# Side-chain recognition in a minibinder against CTP:molybdopterin cytidylyltransferase

The target was CTP:molybdopterin cytidylyltransferase from Rhodobacterales.

Target sequence: MIVTLIPAAGASARMRGADKLLEPVDGIPALRHAVQTALAADLGPVLVTLREEDAARRRAVTGLDCQLLSVADASSGMSASLRVGGAAALALLDADRSEGSGLLVHLPDMPDIQSADLVTLAQAFSAAEPHPLRAATQDGTPGHPTLFPTRLLHQFADLTGDQGARSVLATEGVQLVPLPGRAAVMDLDTPEDWERWRAHRSSNTV

Starting binder sequence: SERKERTLRQLRLLIAELRTDPDLSPAKRREKIEVAELLAAQGRELMDGSSEDVAQAYFKVIDQMIEKLKQ

Predicted complex (target, then binder):
């Protein structure tokens, strides 16, 4: 079983008052698109971490087969999401007791990640004694998503600040999994990023 | 919190019911009890040593697993 966590509790600090996770991706909110991508990969349960008061993000995922988890400490959104989402994932994975289990962290501001890319990481993970996996570009630049073996999730309780899971990975042999194009490193943080992304995507489709 | 304590009591009652359930095989009974005991022990630890939102997320899963284990 691979649990997928979509961290959506972070602020949109560089969006000048807009919410980057509500930006259109093929006519739907980016957060909704990310959850649909995870569901289509069919790897296991899908978890979304968000602030209790964030009604707009909650509405964006209405009707999807995902579990919403509230994060109280939004000042360190990624670490808070990993603590809260890691605890819920650990409960699910310990109860499932399957081999080759782990947590896939899929970022909703990276709309070029496809369901096939998530499956690629999951397939690489189940082949042997699992090391943490990171998606990368073909030339080896590390990016996202990241897949953590279940044994590492106990360390998420101690995460602090904005570093995310770097301290958990610092003592591990991380395996890089190449993905097509720039998908693994293409995170969108500004309105200009989203405009360029949509313009490029329209040029490359019919 | 009172809600989390109620959930741990429900797990304890479920473990007692599983031990005496005549319709479960010994292997299936052992598996269900091991899961319930793990969830209860970890749940207690998170209540005592974690932030409220971390504990709440874990207990939300426990509530779902209690319903699954009864089936």
């Amino acid at each position: 079983m691979i649990v997928t966590l979509i961290p959506a509790a972070g602020a949109s600090a560089r969006m000048r008052g807009a919410d980057k996770l509500l930006e259109p991706v093929d006519g739907i909110p980016a957060l909704r698109h990310a959850v649909q991508t995870a569901l289509a990969a069919d790897l296991g349960p899908v978890l979304v971490t968000l602030r209790e008061e964030d009604a707009a993000r909650r509405r964006a995922v209405t009707g999807l087969d995902c579990q919403l988890l509230s994060v109280a400490d939004a000042s360190s959104g990624m670490s808070a999401s990993l603590r809260v989402g890691g605890a819920a994932a650990l409960a699910l994975l310990d109860a499932d007791r399957s081999e080759g289990s782990g947590l896939l962290v899929h970022l909703p501001d990276m709309p070029d990640i496809q369901s096939a890319d998530l499956v690629t990481l999951a397939q690489a993970f189940s082949a042997a004694e699992p090391h943490p996996l990171r998606a990368a570009t073909q030339d080896g630049t590390p990016g996202h998503p990241t897949l953590f073996p279940t044994r590492l999730l106990h360390q998420f309780a101690d995460l602090t600040g904005d570093q995310g899971a770097r301290s958990v990975l610092a003592t591990e042999g991380v395996q890089l999994v190449p993905l097509p194009g720039r998908a693994a490193v293409m995170d969108l943080d500004t309105p200009e990023d989203w405009e360029r992304w949509r313009a490029h995507r329209s040029s490359n489709t019919v | 919190s009172e809600r989390k304590e109620r959930t741990l009591r429900q797990l304890r009652l479920l473990i007692a019911e599983l031990r005496t359930d005549p319709d479960l095989s010994p292997a299936k009974r052992r598996e269900k009890i091991e899961v319930a005991e793990l969830l209860a022990a970890q749940g207690r630890e998170l209540m005592d040593g974690s932030s409220e939102d971390v504990a709440q997320a874990y207990f939300k899963v426990i509530d779902q697993m209690i319903e699954k284990l009864k089936q």

All structures and binding outcomes here came from computation, not from experiment.

1. The first round made two binder edits, Tyr58Phe and Lys60Arg. Tyr58 had rested on target Ala87 and Ala91, while Lys60 lay against target Gln67 and hydrogen-bonded to the Leu68 backbone. The variant was predicted to bind far worse and was dropped. It had no reliable pose, so neither the missing hydroxyl nor the larger cationic group could be singled out.

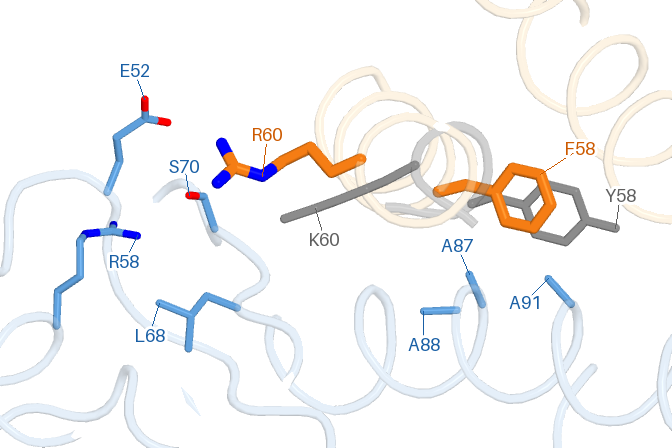
Lys60Arg and Tyr58Phe near target Leu68, Ala87 and Ala91, with old side chains gray, new ones orange and target residues blue. Each close-up shows one of several predicted models, with close polar atoms joined by dashes; the description keeps to bonds found in a majority of the models.

2. Asp53Gly and Val61Phe altered the binder's third helix. Asp53 had touched target Val84 and hydrogen-bonded to the Ala72 backbone, and Val61 had nestled against target Ala88, Ala91 and Leu92. The modelled interface deteriorated sharply, leaving no dependable pose, and the parent sequence stayed. Glycine may have loosened the helix, or the ring may have crowded a site suited to valine.

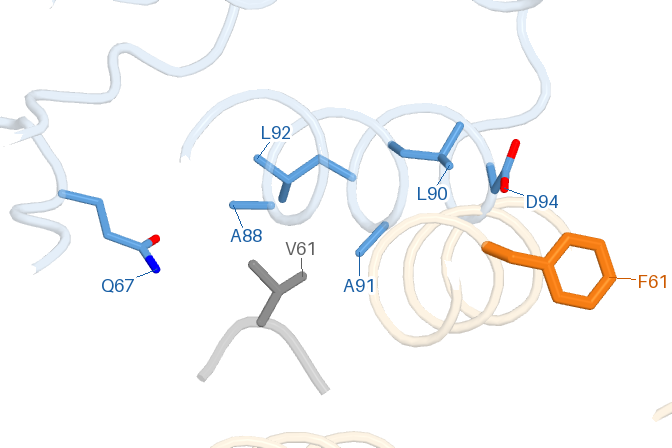
Val61Phe beside target Ala88, Ala91 and Leu92.

3. Leu38Arg and Gln42Arg changed the second helix, where Leu38 had leaned on target Asp94 and Gln42 had grazed target His154. The pair was predicted to improve binding greatly and entered the parent sequence. Arg38 hydrogen-bonded to the backbone of Asp94, while Arg42 formed a salt bridge with its side chain and lay against target Leu90. Binder Met65 also reached target Leu92. Giving the acidic residue two polar partners probably explained the gain, though their shares were not separated.

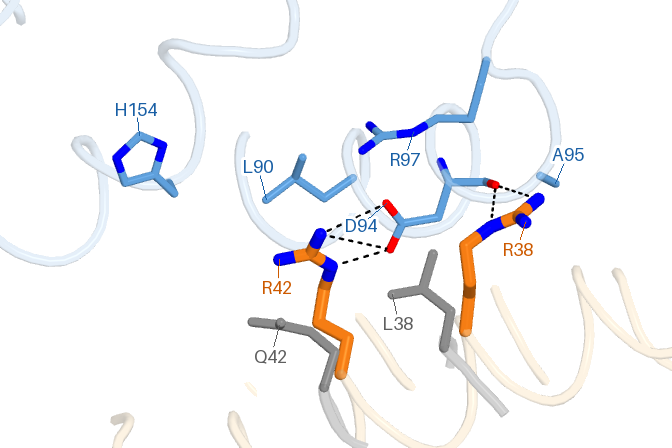
Leu38Arg and Gln42Arg with target Leu90, Asp94, Arg97 and His154.

4. Ser50Ala changed a loop residue with no lasting target contact, and Lys60Gln replaced the side chain bonded to the backbone of target Leu68. The modelled interface improved, and both edits were kept. Gln60 preserved the hydrogen bond without a charge, Ala50 made no steady contact, and binder Ala57 lost touch with target Val84. These contacts did not account for the gain.

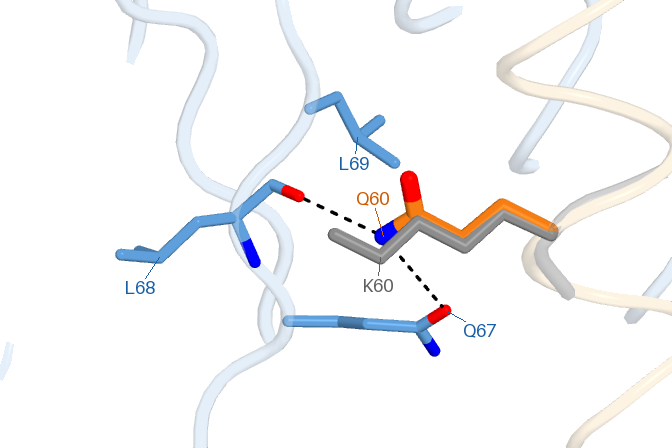
Lys60Gln beside target Gln67, Leu68 and Leu69.

5. This round combined Arg42His, Asp53Asn, Gln60Met and Val61Trp. The old residues had engaged, respectively, target Leu90 and Asp94, Ala72 and Val84, the Leu68 backbone, and the Ala88, Ala91 and Leu92 patch. The variant was expected to be a much weaker binder and was discarded. No convincing pose emerged. Lost charges, a lost hydrogen-bonding group and an oversized ring were all plausible causes.

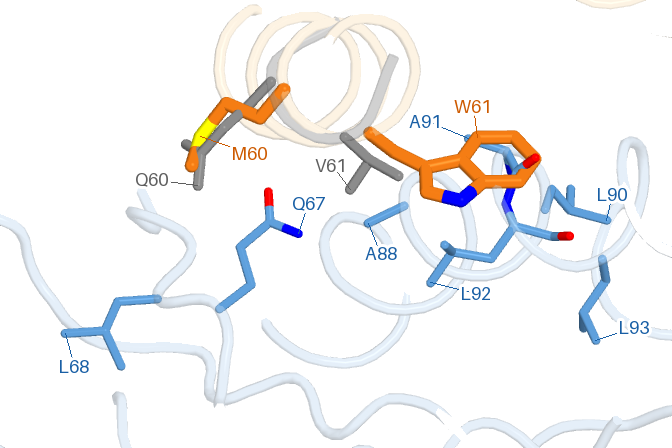
Val61Trp and Gln60Met near target Leu68, Ala88, Ala91 and Leu92.

6. Glu34Asp and Arg42Asp altered the salt-bridge partners of target Arg97 and Asp94. With them came Val54Ile, at a contact with target Arg83 and Val84, and Gln64Phe, beside target Gln67. The set was predicted to impair binding and was not kept. Ile54 and Phe64 retained their neighbours, but neither new aspartate held a target contact. Asp34 was perhaps too short to reach, and Asp42 may have been repelled by Asp94.

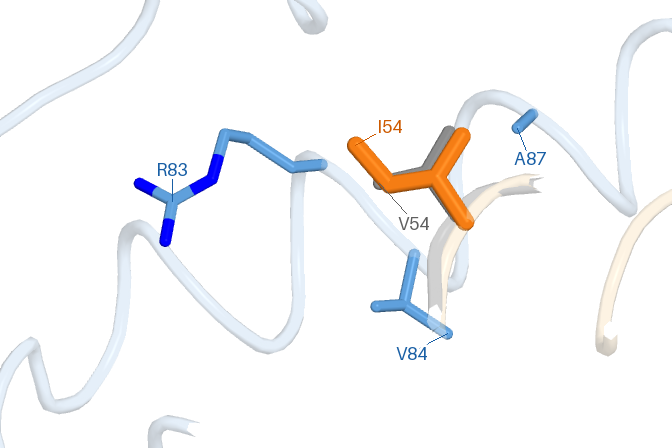
Val54Ile beside target Arg83, Val84 and Ala87.

7. Glu34Phe, Arg42Tyr, Asp53His and Gln60Asn replaced residues that had bonded to target Arg97, Asp94, Ala72 and Leu68, respectively. The variant was predicted to bind much worse, so the parent sequence stood. The binder adopted a different pose, with Phe34 on target Gln36 and Tyr42 against target Gln114, Ala116 and Asp117; His53 and Asn60 had no steady partners. Changing four polar anchors together probably left too little to specify the original site.

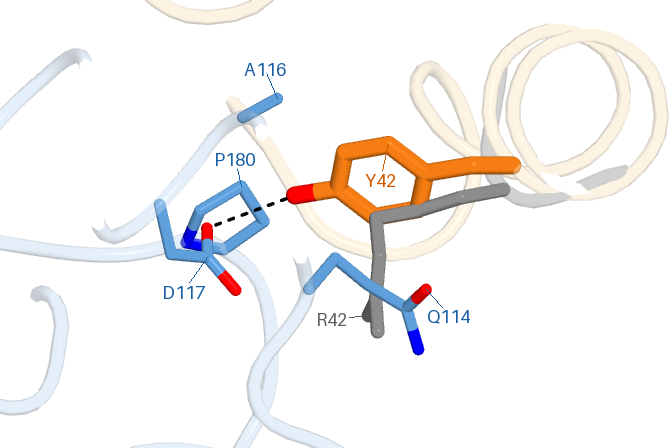
Arg42Tyr with target Gln114, Ala116 and Asp117.

8. Asp63Val replaced a third-helix residue that had no regular contact with the target. The edit was predicted to be helpful and was carried forward. Val63 also stayed clear of the target, but binder Asp53 traded target Ala72 for a salt bridge with Arg83, binder Val54 shifted from target Val84 to Ala157, and binder Arg42 packed against target Asp94. The effect was presumably indirect, perhaps through altered charge or helix seating.

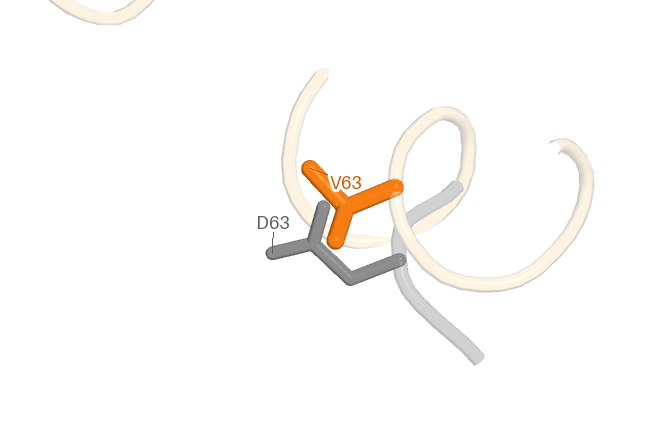
Asp63Val, with no target residue close enough to draw.

9. Met47Leu changed a second-helix residue that likewise lacked a steady target partner. It was predicted to be harmful, and methionine was retained. Leu47 made no lasting target contact either, so the interface offered no explanation.

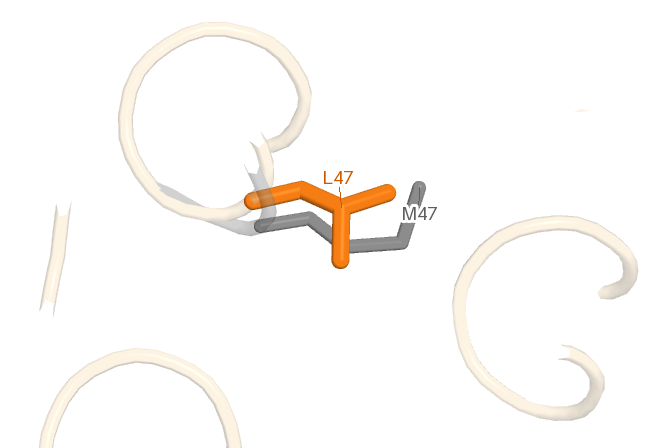
Met47Leu, with no target residue close enough to draw.

10. Ala57Ile enlarged a third-helix residue that sat against target Val84 in the parent sequence. The modelled interface deteriorated severely, and the edit was rejected. No trustworthy pose remained. Because the edit stood alone, it suggested that the helices approached too closely here to admit a larger side chain.

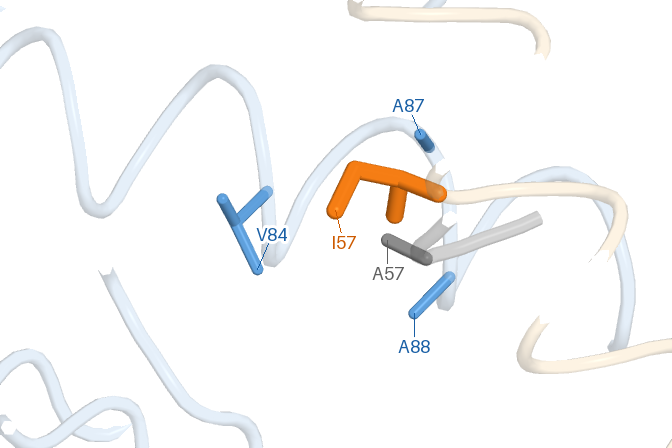
Ala57Ile facing target Val84, Ala87 and Ala88.

11. Leu13Glu, Ser51Pro, Ile62Leu and Met65Leu came together. Leu13 and Ile62 had no steady target contacts, Ser51 brushed target Arg83, and Met65 rested on target Ala95. The variant was expected to be a stronger binder and became the parent sequence. Leu65 covered both target Ala91 and Ala95, and binder Gln64 hydrogen-bonded to target Gln67. Pro51 only skimmed target Ala157, while Glu13 and Leu62 stayed off the interface. Better nonpolar packing by Leu65 was a possible reason, but no edit was tested alone.

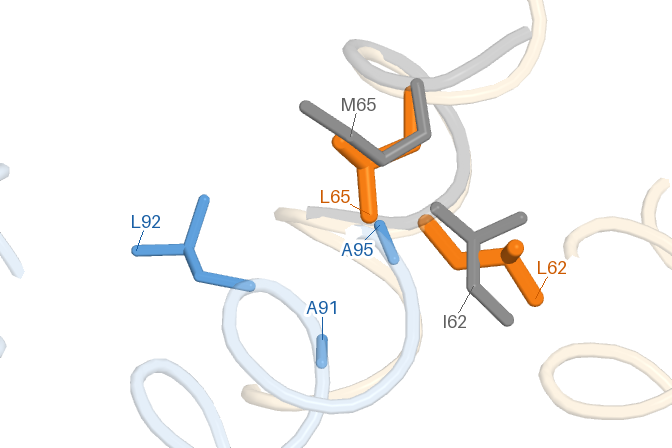
Met65Leu and Ile62Leu with target Ala91, Leu92 and Ala95.

12. The edits were Leu39Phe, Ala57Gln, Tyr58Phe and Gln64Lys. Leu39 had touched target Ala91 and Asp94, Ala57 had met target Val84, and Gln64 had bonded to target Gln67. Tyr58 had spanned target Ala87, Leu90 and Ala91 while hydrogen-bonding to Asp94. The combination was predicted to impair binding greatly and was set aside. It gave no credible pose. Crowding at position 57 and loss of the tyrosine hydroxyl both fitted earlier rounds, although neither was isolated here.

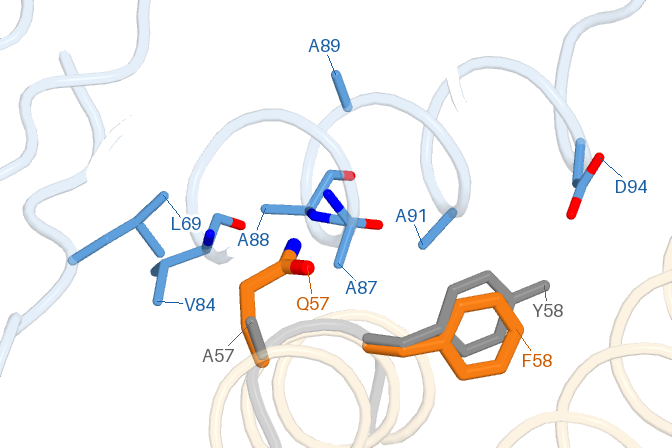
Tyr58Phe and Ala57Gln near target Val84, Ala87, Ala91 and Asp94.

13. Leu39Glu changed the residue lying on target Ala91 and Asp94, and Asp53Ser changed the one paired with target Arg83 and touching Val84. The variant was predicted to bind far worse and was abandoned. Its pose could not be established. Glutamate would have brought negative charge close to Asp94, and serine could not form the salt bridge; either might have been responsible.

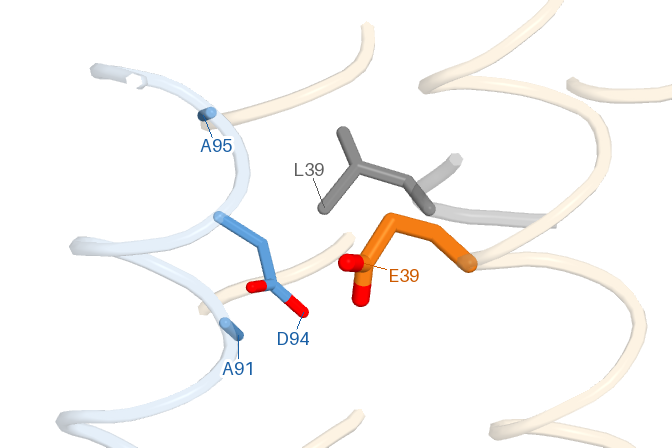
Leu39Glu near target Ala91, Asp94 and Ala95.

14. Arg42Met replaced the arginine engaging target Leu90 and Asp94, and Pro51Met the loop residue skimming target Ala157. The modelled interface deteriorated, and neither edit was kept. Met51 settled on target Arg83, but Met42 merely grazed target His154. Binder Glu34 gained a salt bridge to target Arg97, while binder Asp53 lost its bridge to Arg83. The new contacts apparently did not compensate for the lost charge pairs.

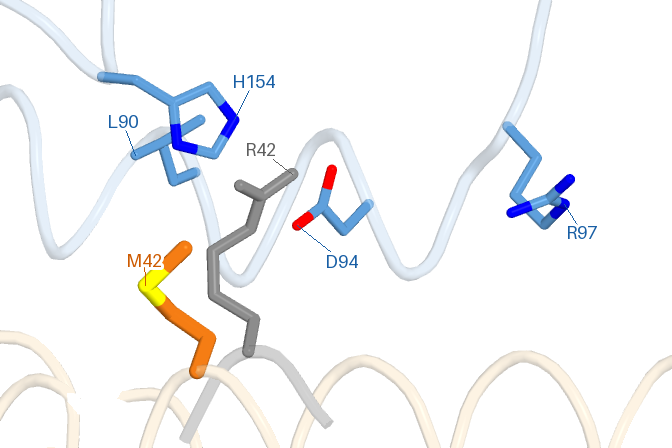
Arg42Met with target Leu90, Asp94, Arg97 and His154.

15. Arg38Met and Arg42Gln replaced both arginines that bonded to target Asp94 and lay near the like charge of target Arg97. The pair was predicted to be very harmful, and the arginines stayed. Met38 held no target contact, Gln42 scarcely reached Asp94, and binder Val35 and Leu39 lost target Ala95 and Ala91. Attraction to Asp94 seemed to outweigh any repulsion from Arg97.

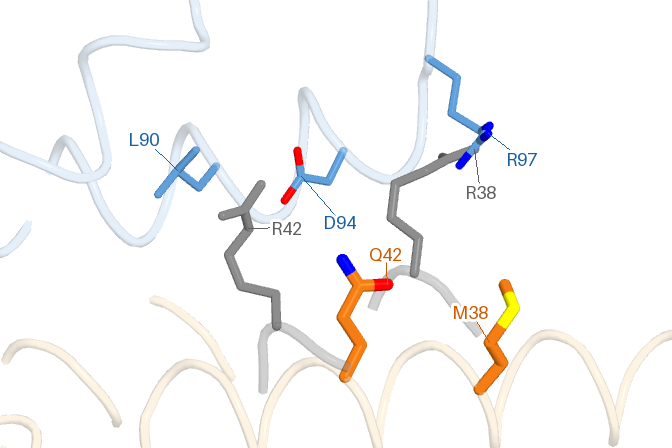
Arg42Gln and Arg38Met near target Leu90, Asp94 and Arg97.

16. Tyr58Val shortened the residue spanning target Ala87, Leu90, Ala91 and Asp94, and Gln60Asn shortened one that now only brushed target Gln67, Leu68 and Leu69. A much weaker binder was expected, and the parent sequence was unchanged. Val58 reached only Ala87, Asn60 remained marginal, and binder Arg38 lost its hydrogen bond to Asp94. Binder Leu46 moved onto Leu90 and Ala91, but probably could not replace the tyrosine's ring and hydroxyl.

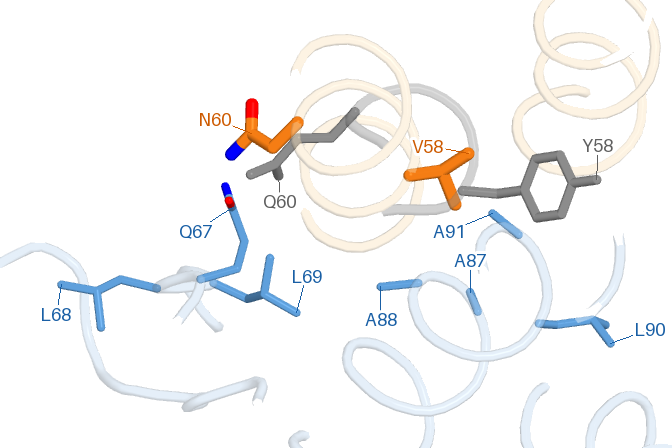
Tyr58Val and Gln60Asn with target Gln67, Leu68, Ala87, Leu90 and Ala91.

17. Arg42Lys changed the cation paired with target Asp94, and Val54Leu enlarged the residue against target Arg83 and Ala157. The variant was predicted to bind much worse and was not adopted. Lys42 made no steady contact. Leu54 added target Val84, but binder Asp53 lost its salt bridge and binder Tyr58 lost target Ala87 and Leu90. Lysine may have lacked arginine's reach and broad bonding group, or leucine may have displaced the helix.

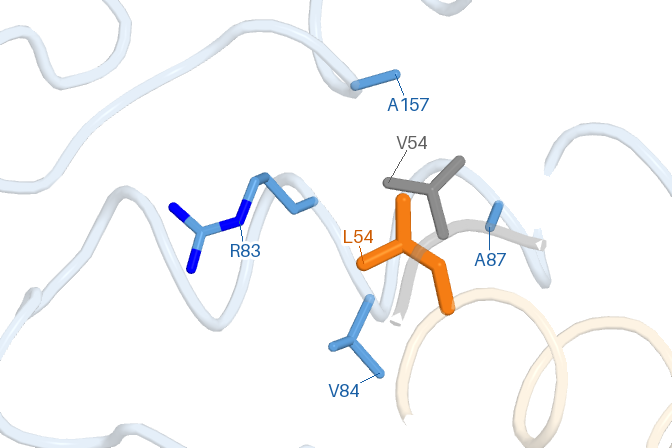
Val54Leu with target Arg83, Val84, Ala87 and Ala157.

The best design combined the edits from rounds 3, 4, 8 and 11. It had a confidently modelled interface and was predicted to bind far better than the starting binder.

Final binder sequence: SERKERTLRQLRELIAELRTDPDLSPAKRREKIEVAERLAARGRELMDGAPEDVAQAYFQVLVQLIEKLKQ

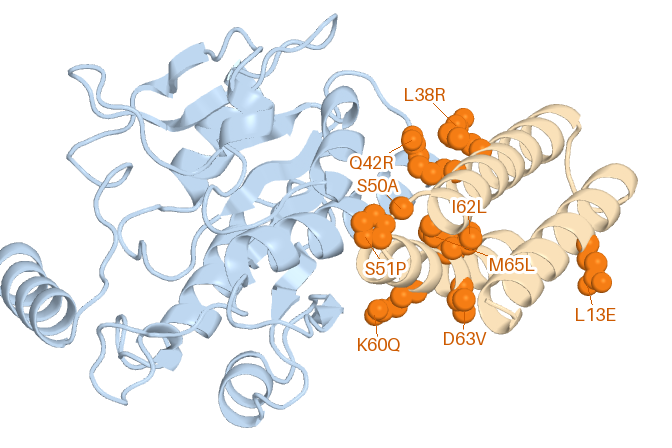
The final complex, with the target pale blue, the binder pale orange and side chains that differ from the start as orange spheres.

The predictions favored a close nonpolar fit along the target helix from Val84 to Ala95, flanked by charge pairs. Binder Arg38 and Arg42 suited target Asp94, as did Tyr58, whose ring also covered target Ala87, Leu90 and Ala91. Aliphatic side chains at binder positions 35, 39, 61 and 65 covered the target's alanine-rich face, with alanine at 57 against target Val84. At the margins, binder Asp53 paired with target Arg83, Val54 lay on Arg83 and Ala157, and Gln64 bonded to target Gln67.

The predictions disfavored added bulk at binder positions 54, 57 and 61, acids facing target Asp94, and replacement of binder Arg42, Asp53 or Tyr58. Of these, only the limit at position 57 rested on a lone edit; the rest were inferred from combinations. Positions away from the target also mattered, with the predictions preferring valine to aspartate at binder position 63 and methionine to leucine at 47.